The starting design is a 77-residue minibinder that rests its first and third helices against a largely helical patch on a calponin-homology (CH) domain-containing protein from Endopterygota. All structures and binding effects described here come from computation, and none has been measured.

Target sequence: MDKEAQEWIETVLEFKFPGGETYEDVLKDGQVLCRLINKLKPGSVAKINESGGQFKMMENLNNFQKALKEYGVADVDVFQTVDLWEKKDISNVTNTIFALGRA

Starting design: LPELFRRFLYGEMSDADRRAFRAAYRRMSREEKLDLVDFLQNPDIKDKEVVEALLVEAARSGDPAIRRLARRILRAR

A model of the two together, with the target as the first chain:
């Protein structure tokens, strides 16, 4: 499931996840996720933080989650920040990506 | 902390949430405090009362890096 989600993201964004980093660590700063939804619907996330500390990364994740709801992803399908940030449930993060792809 | 941060960011904090967030700040490491104080200059944060309270508290910090950063942000407002 994670591999399929990663391959879809790489296709949509036309880039490869860097070698030497885990799937969840690549997603953790929220940049890839914000770019993904902006590729699908331009303007969905107006601000993507590209550097800085953990709070800028969490801002990216919260803005992505808000954009998912506006895009039409049901609340029950949207992962919580702790699922990714604290690695509590990476499969829930992947399920959110699939839900975005079906919407 | 992530749920409190979301409420802080979008202006959804209760008074109890505000107290909990300020307590969480006090428990943060030096590096985490610097990261949060730097983030407080972000104009998109909705809970302006907590931003002000944290900046004032950080401006009184015994740590000169935290104090200097907070004072710079307060002066620039």
């Amino acid at each position: 499931m994670d591999k399929e989600a990663q391959e879809w993201i790489e296709t949509v964004l036309e880039f490869k996840f860097p070698g030497g980093e885990t799937y969840e660590d690549v997603l953790k700063d929220g940049q890839v996720l914000c770019r993904l939804i902006n590729k699908l619907k331009p303007g969905s996330v107006a601000k993507i933080n590209e550097s800085g500390g953990q709070f800028k990364m969490m801002e990216n994740l919260n803005n992505f989650q808000k954009a998912l709801k506006e895009y039409g992803v049901a609340d029950v399908d949207v992962f919580q920040t702790v699922d990714l940030w604290e690695k509590k449930d990476i499969s829930n993060v992947t399920n959110t990506i699939f839900a975005l792809g079906r919407a | 902390l992530p749920e409190l941060f979301r409420r802080f960011l979008y202006g959804e904090m209760s008074d109890a949430d505000r107290r909990a967030f300020r307590a969480a700040y006090r428990r943060m490491s030096r590096e985490e405090k610097l990261d949060l104080v730097d983030f407080l200059q972000n104009p998109d944060i909705k809970d302006k009362e907590v931003v002000e309270a944290l900046l004032v508290e950080a401006a009184r910090s015994g740590d000169p890096a935290i104090r200097r950063l907070a004072r710079r942000i307060l002066r620039a407002r």

The binder's Phe5, Met28, Asp35, Leu36 and Phe39 gather around target Phe55. On one side, binder Tyr10 hydrogen-bonds to target Asn62 and Asn63; on the other, a binder loop meets target Lys47 and Glu59. Throughout, residues numbered up to 44 are the binder's, and those from 47 onward are the target's. Each mutant is compared with the baseline, the best design so far.

The first mutant combines E32H and F39M in helix 3. Glu32 grazes target Gln54 and Phe55, while Phe39 lies against Phe55, Lys56 and Glu59. Predicted affinity is far lower, and no reliable complex emerges. Flexible methionine may be a poor substitute for the broad ring, though the histidine could also contribute.

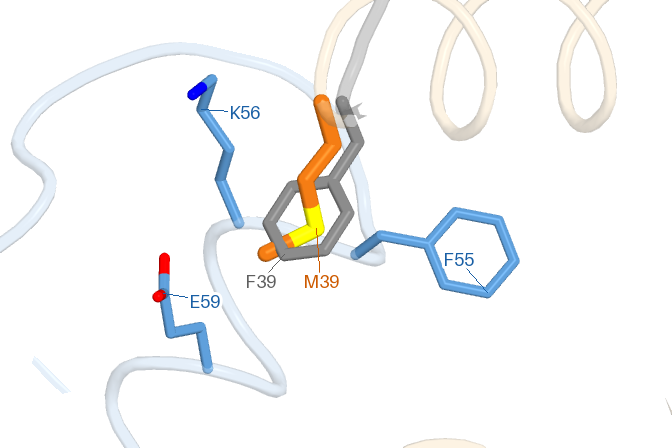
F39M beside target Phe55, Lys56 and Glu59, with the old side chain gray, the new one orange and target residues blue. These views use one predicted model apiece and draw its polar contacts as dashes; only those that persist from model to model count as bonds in the text.

P2R replaces a helix 1 proline touching target Met58, Thr81 and Val82, and D44Y removes a loop salt bridge to Lys47. The pair is predicted to be strongly deleterious. Its placement is uncertain, perhaps because a long, charged arginine suits that mostly nonpolar patch badly and tyrosine cannot form the ion pair.

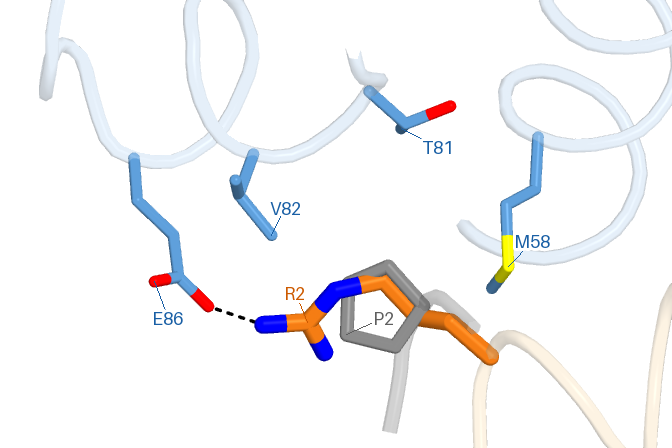
P2R with target Met58, Thr81, Val82 and Glu86.

Y10G removes the helix 1 ring that bonds to target Asn62 and Asn63 and leans on Lys66, while E32Q neutralizes the peripheral Glu32. This mutant is predicted to bind much more weakly. Gln32 still skims the target, but Gly10 makes no lasting contact, so the missing tyrosine is the likelier cause.

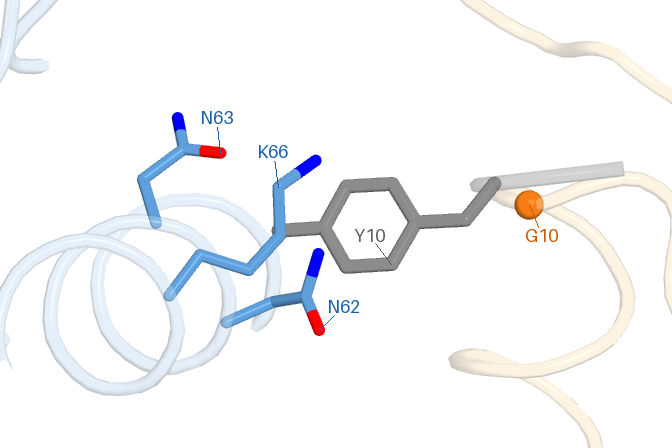
Y10G with target Asn62, Asn63 and Lys66.

F39V shrinks the ring beside target Phe55, Lys56 and Glu59, and N42D charges a loop asparagine that hydrogen-bonds to Lys47 and Glu59. Predicted affinity is lower. Val39 no longer reaches Glu59, and Asp42 trades its hydrogen bonds for probable repulsion from that residue. The interface also shifts: binder Leu1, Phe5 and Asp35 gain contacts, but Pro2 loses Thr81 and Tyr10 loses its bonds to Asn63.

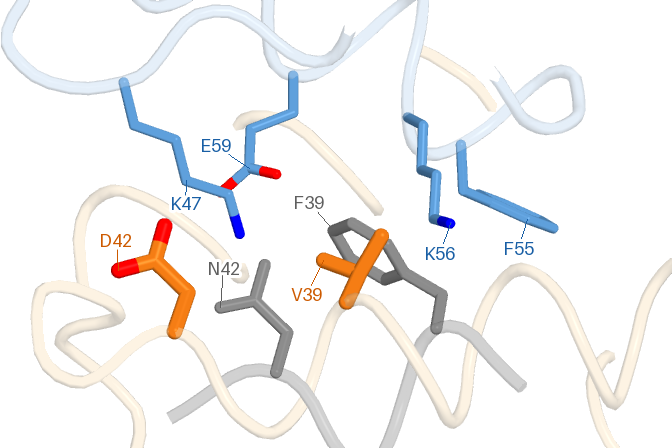
F39V and N42D with target Lys47, Phe55, Lys56 and Glu59.

N42D is next paired with Y10F, which deletes the tyrosine hydroxyl at target Asn62 and Asn63. Together they are predicted to be deleterious. Phe10 still lies on Asn62 and Lys66 but makes no hydrogen bonds. Asp42 now forms a salt bridge with Lys47 yet remains near Glu59, so lost bonds and charge repulsion are both plausible costs.

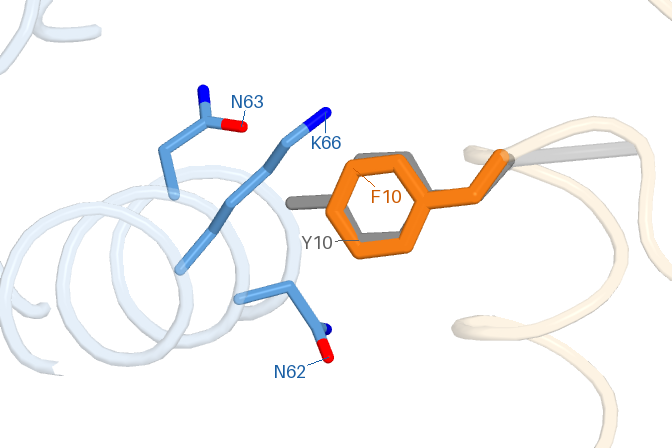
Y10F with target Asn62, Asn63 and Lys66.

Y10K and F39L replace two aromatic residues, one over target Asn62 and Lys66, the other over Phe55, Lys56 and Glu59. Binding is predicted to be far weaker, with no dependable pose. Both flat surfaces are gone, and Lys10 would probably bring positive charge near Lys66.

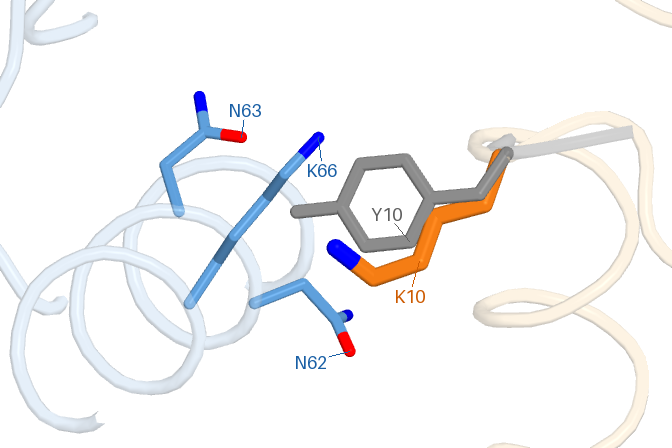
The Y10K mutant laid onto the baseline's pose, with target Asn62, Asn63 and Lys66.

M28Q, in a loop, and D35R, in helix 3, alter two neighbors of target Phe55. The combination is predicted to be highly deleterious. The model cannot place it convincingly; glutamine may offer the ring too polar a surface, or arginine may crowd it.

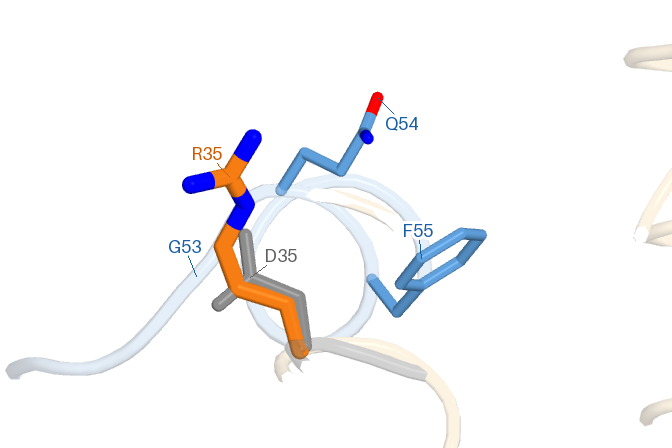
The D35R mutant laid onto the baseline's pose, with target Gly53, Gln54 and Phe55.

L36V shortens a helix 3 contact with target Phe55, and D44S changes the salt-bridge partner of Lys47. Predicted affinity is much lower, and the binding mode is unresolved. Valine has less reach and favors helices less than leucine, while serine lacks the charge, so either could be responsible.

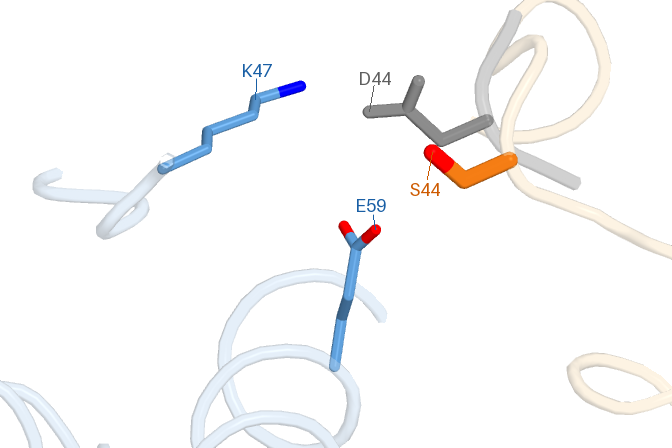
D44S with target Lys47 and Glu59.

F5D changes the helix 1 ring touching target Phe55 and Met58, while D44E lengthens the acid paired with Lys47. The mutant is predicted to bind far more weakly and finds no trustworthy orientation. Burying a carboxylate against two hydrophobic residues is probably costly.

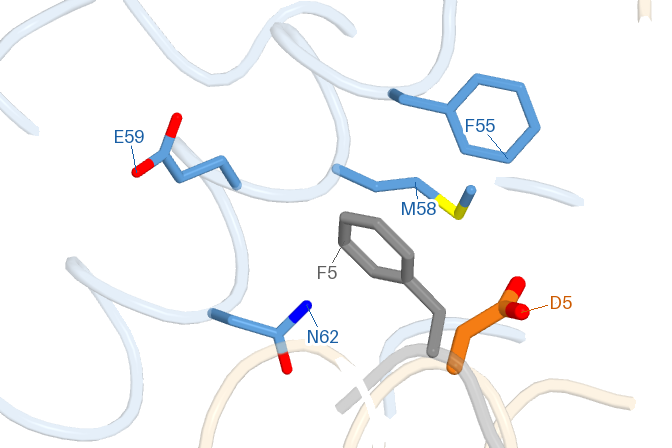
The F5D mutant laid onto the baseline's pose, with target Phe55, Met58, Glu59 and Asn62.

Y10R replaces the tyrosine bonded to target Asn62 and Asn63, and E32V the glutamate at the edge of Gln54 and Phe55. The net effect is predicted to be deleterious. Val32 settles against Phe55, and Arg10 keeps a bond to Asn62 and contact with Lys66. However, the Asn63 bonds vanish and binder Arg6 leaves Asn62. These losses, with Arg10 near the positive Lys69, may outweigh the added packing.

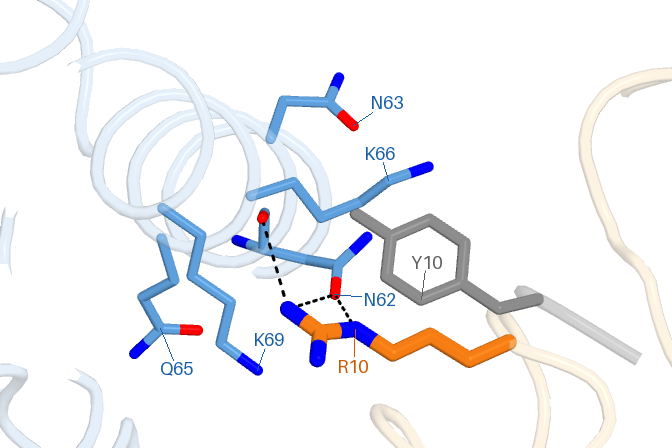
Y10R with target Asn62, Asn63, Gln65, Lys66 and Lys69.

D35N neutralizes an aspartate lying on target Phe55, and D44E again extends the partner of Lys47. Predicted affinity is lower. Asn35 retains its contact, whereas Glu44 loses the salt bridge and stays near Glu59, suggesting that side-chain length matters here as well as charge.

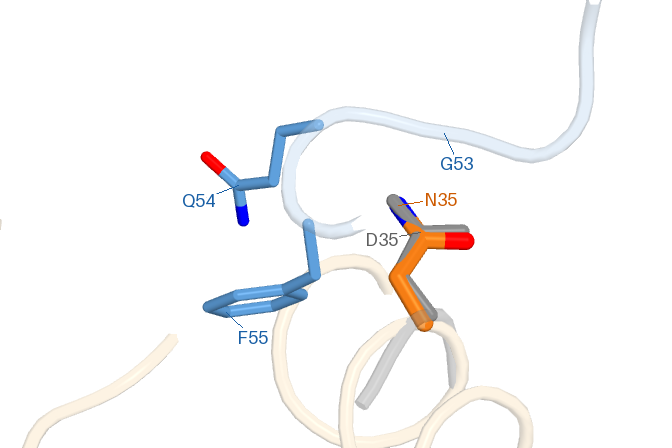
D35N with target Gly53, Gln54 and Phe55.

E32T and L36M sit a turn apart in helix 3, where Glu32 only brushes target Gln54 and Phe55 and Leu36 rests on Phe55. The pair is predicted to be beneficial, and both swaps enter the baseline. Thr32 now contacts Phe55, as does Met36. A snugger fit around the ring is a reasonable explanation, although their contributions cannot be separated.

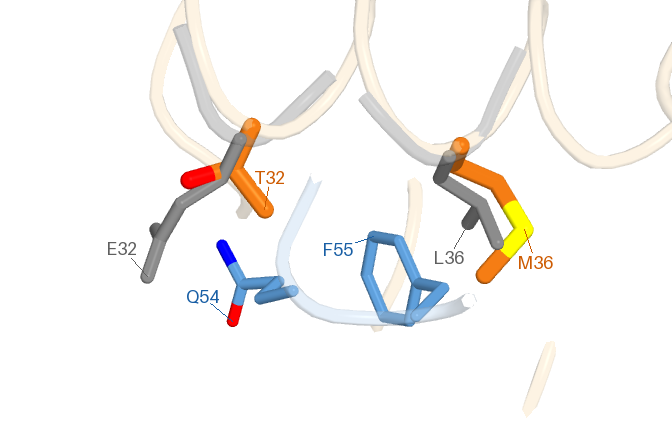
E32T and L36M with target Gln54 and Phe55.

On this new baseline, D35E and M36F enlarge two residues touching target Phe55. The mutant is predicted to bind more weakly. Both keep that contact, and Glu35 adds a hydrogen bond to Gln54, so the contacts do not account for the decline. The rigid Phe36 may fit less comfortably than methionine.

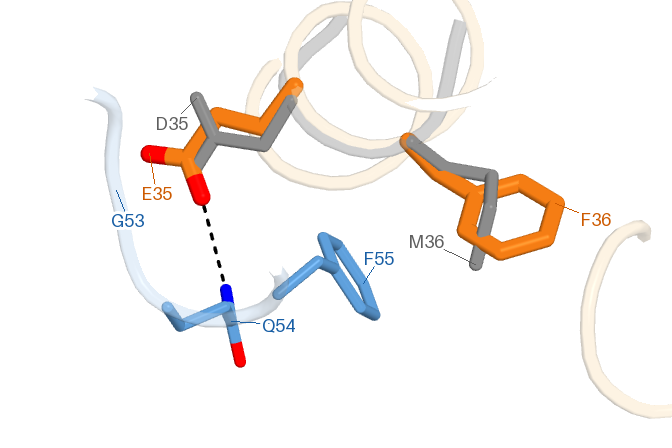
D35E and M36F with target Gly53, Gln54 and Phe55.

L1M changes the N-terminal residue, which scarcely meets target Phe55, and R6K a helix 1 arginine resting on Asn62. Predicted affinity is higher, and both swaps are carried forward. The reason is unclear: Met1 remains marginal, Lys6 keeps the Asn62 contact but lies near the like-charged Lys69, and binder Pro2 loses Met58.

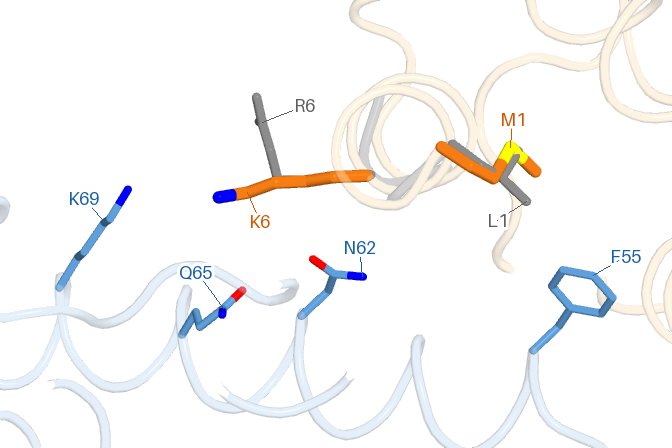
L1M and R6K with target Phe55, Asn62, Gln65 and Lys69.

F5Y and F39Y add hydroxyls to the two rings flanking target Phe55, which also touch Met58 and Lys56, respectively. The change is predicted to be severely deleterious, leaving no credible complex. At least one site may lack room, or a bonding partner, for a buried hydroxyl.

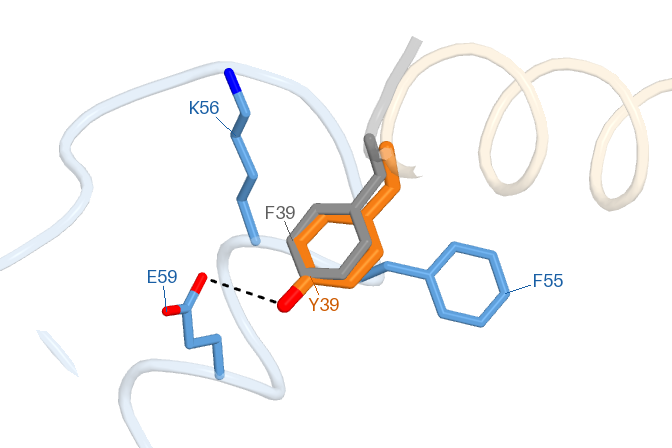
F39Y with target Phe55, Lys56 and Glu59.

T32E and D35E place glutamates at two positions contacting target Phe55. The result is predicted to be about neutral, and the baseline stands. Glu32 again touches only lightly, while Glu35 hydrogen-bonds to Gln54 and binder Lys6 to Gln65, possibly offsetting the lost packing. Glu35 is thus tolerated here, which points toward Phe36 as the earlier liability.

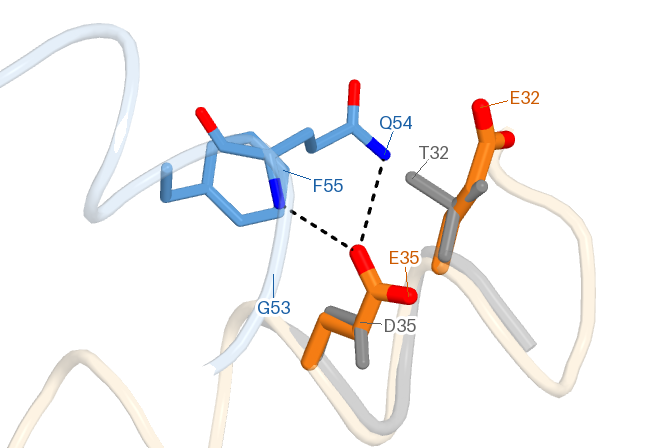
T32E and D35E with target Gly53, Gln54 and Phe55.

E3I alters a helix 1 residue in glancing contact with target Gln80, and D35P the helix 3 aspartate on Phe55. Predicted affinity is far lower, with the pose undetermined. Proline lacks a backbone amide hydrogen and may distort the helix that presents several Phe55 contacts.

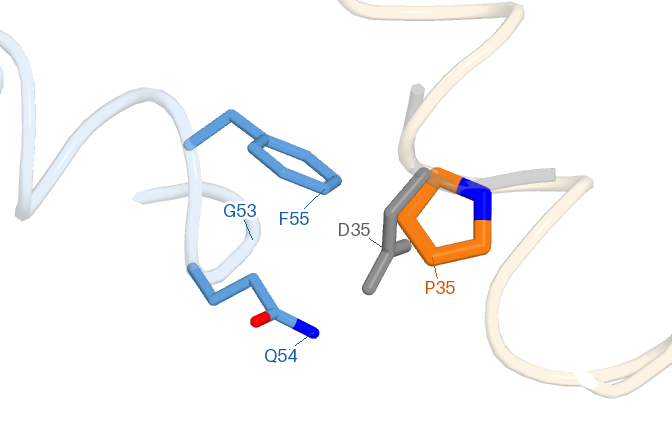
The D35P mutant laid onto the baseline's pose, with target Gly53, Gln54 and Phe55.

The best design overall carries L1M, R6K, E32T and L36M. Its interface is confidently modelled, and it is predicted to bind more tightly than the starting design.

Final design: MPELFKRFLYGEMSDADRRAFRAAYRRMSRETKLDMVDFLQNPDIKDKEVVEALLVEAARSGDPAIRRLARRILRAR

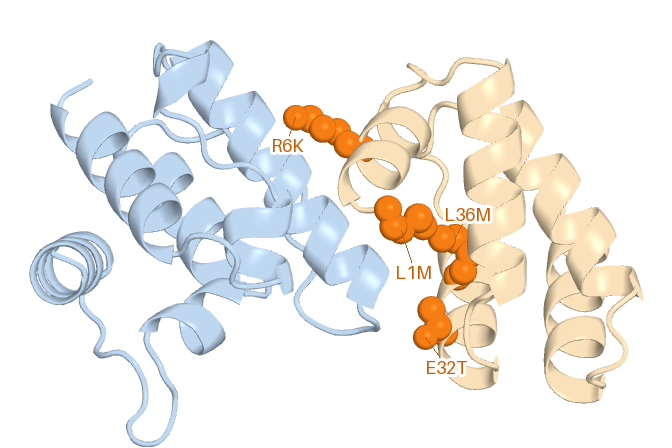
The whole final complex, with the target pale blue, the binder pale orange and side chains that differ from the start as orange spheres.

Because the swaps came in pairs, preferences at single positions remain inferences. The predictions favor a close, mostly nonpolar enclosure of target Phe55, built from binder Phe5, Met28, Met36 and Phe39, with threonine at 32 and aspartate, or perhaps glutamate, at 35. They favor tyrosine at 10, supplying both a ring and hydrogen bonds to target Asn62 and Asn63, and retain Pro2 against Thr81 and Val82 and Leu9 against Glu59. In the loop, they prefer neutral Asn42, bonded to Lys47 and Glu59, and the short acid Asp44, paired with Lys47. Met1 and Lys6 are favored together, without an evident structural reason. The predictions argue against replacing either core phenylalanine, even with tyrosine, and against positive charge at 10, an acid at 42, valine or phenylalanine at 36, and arginine or proline at 35.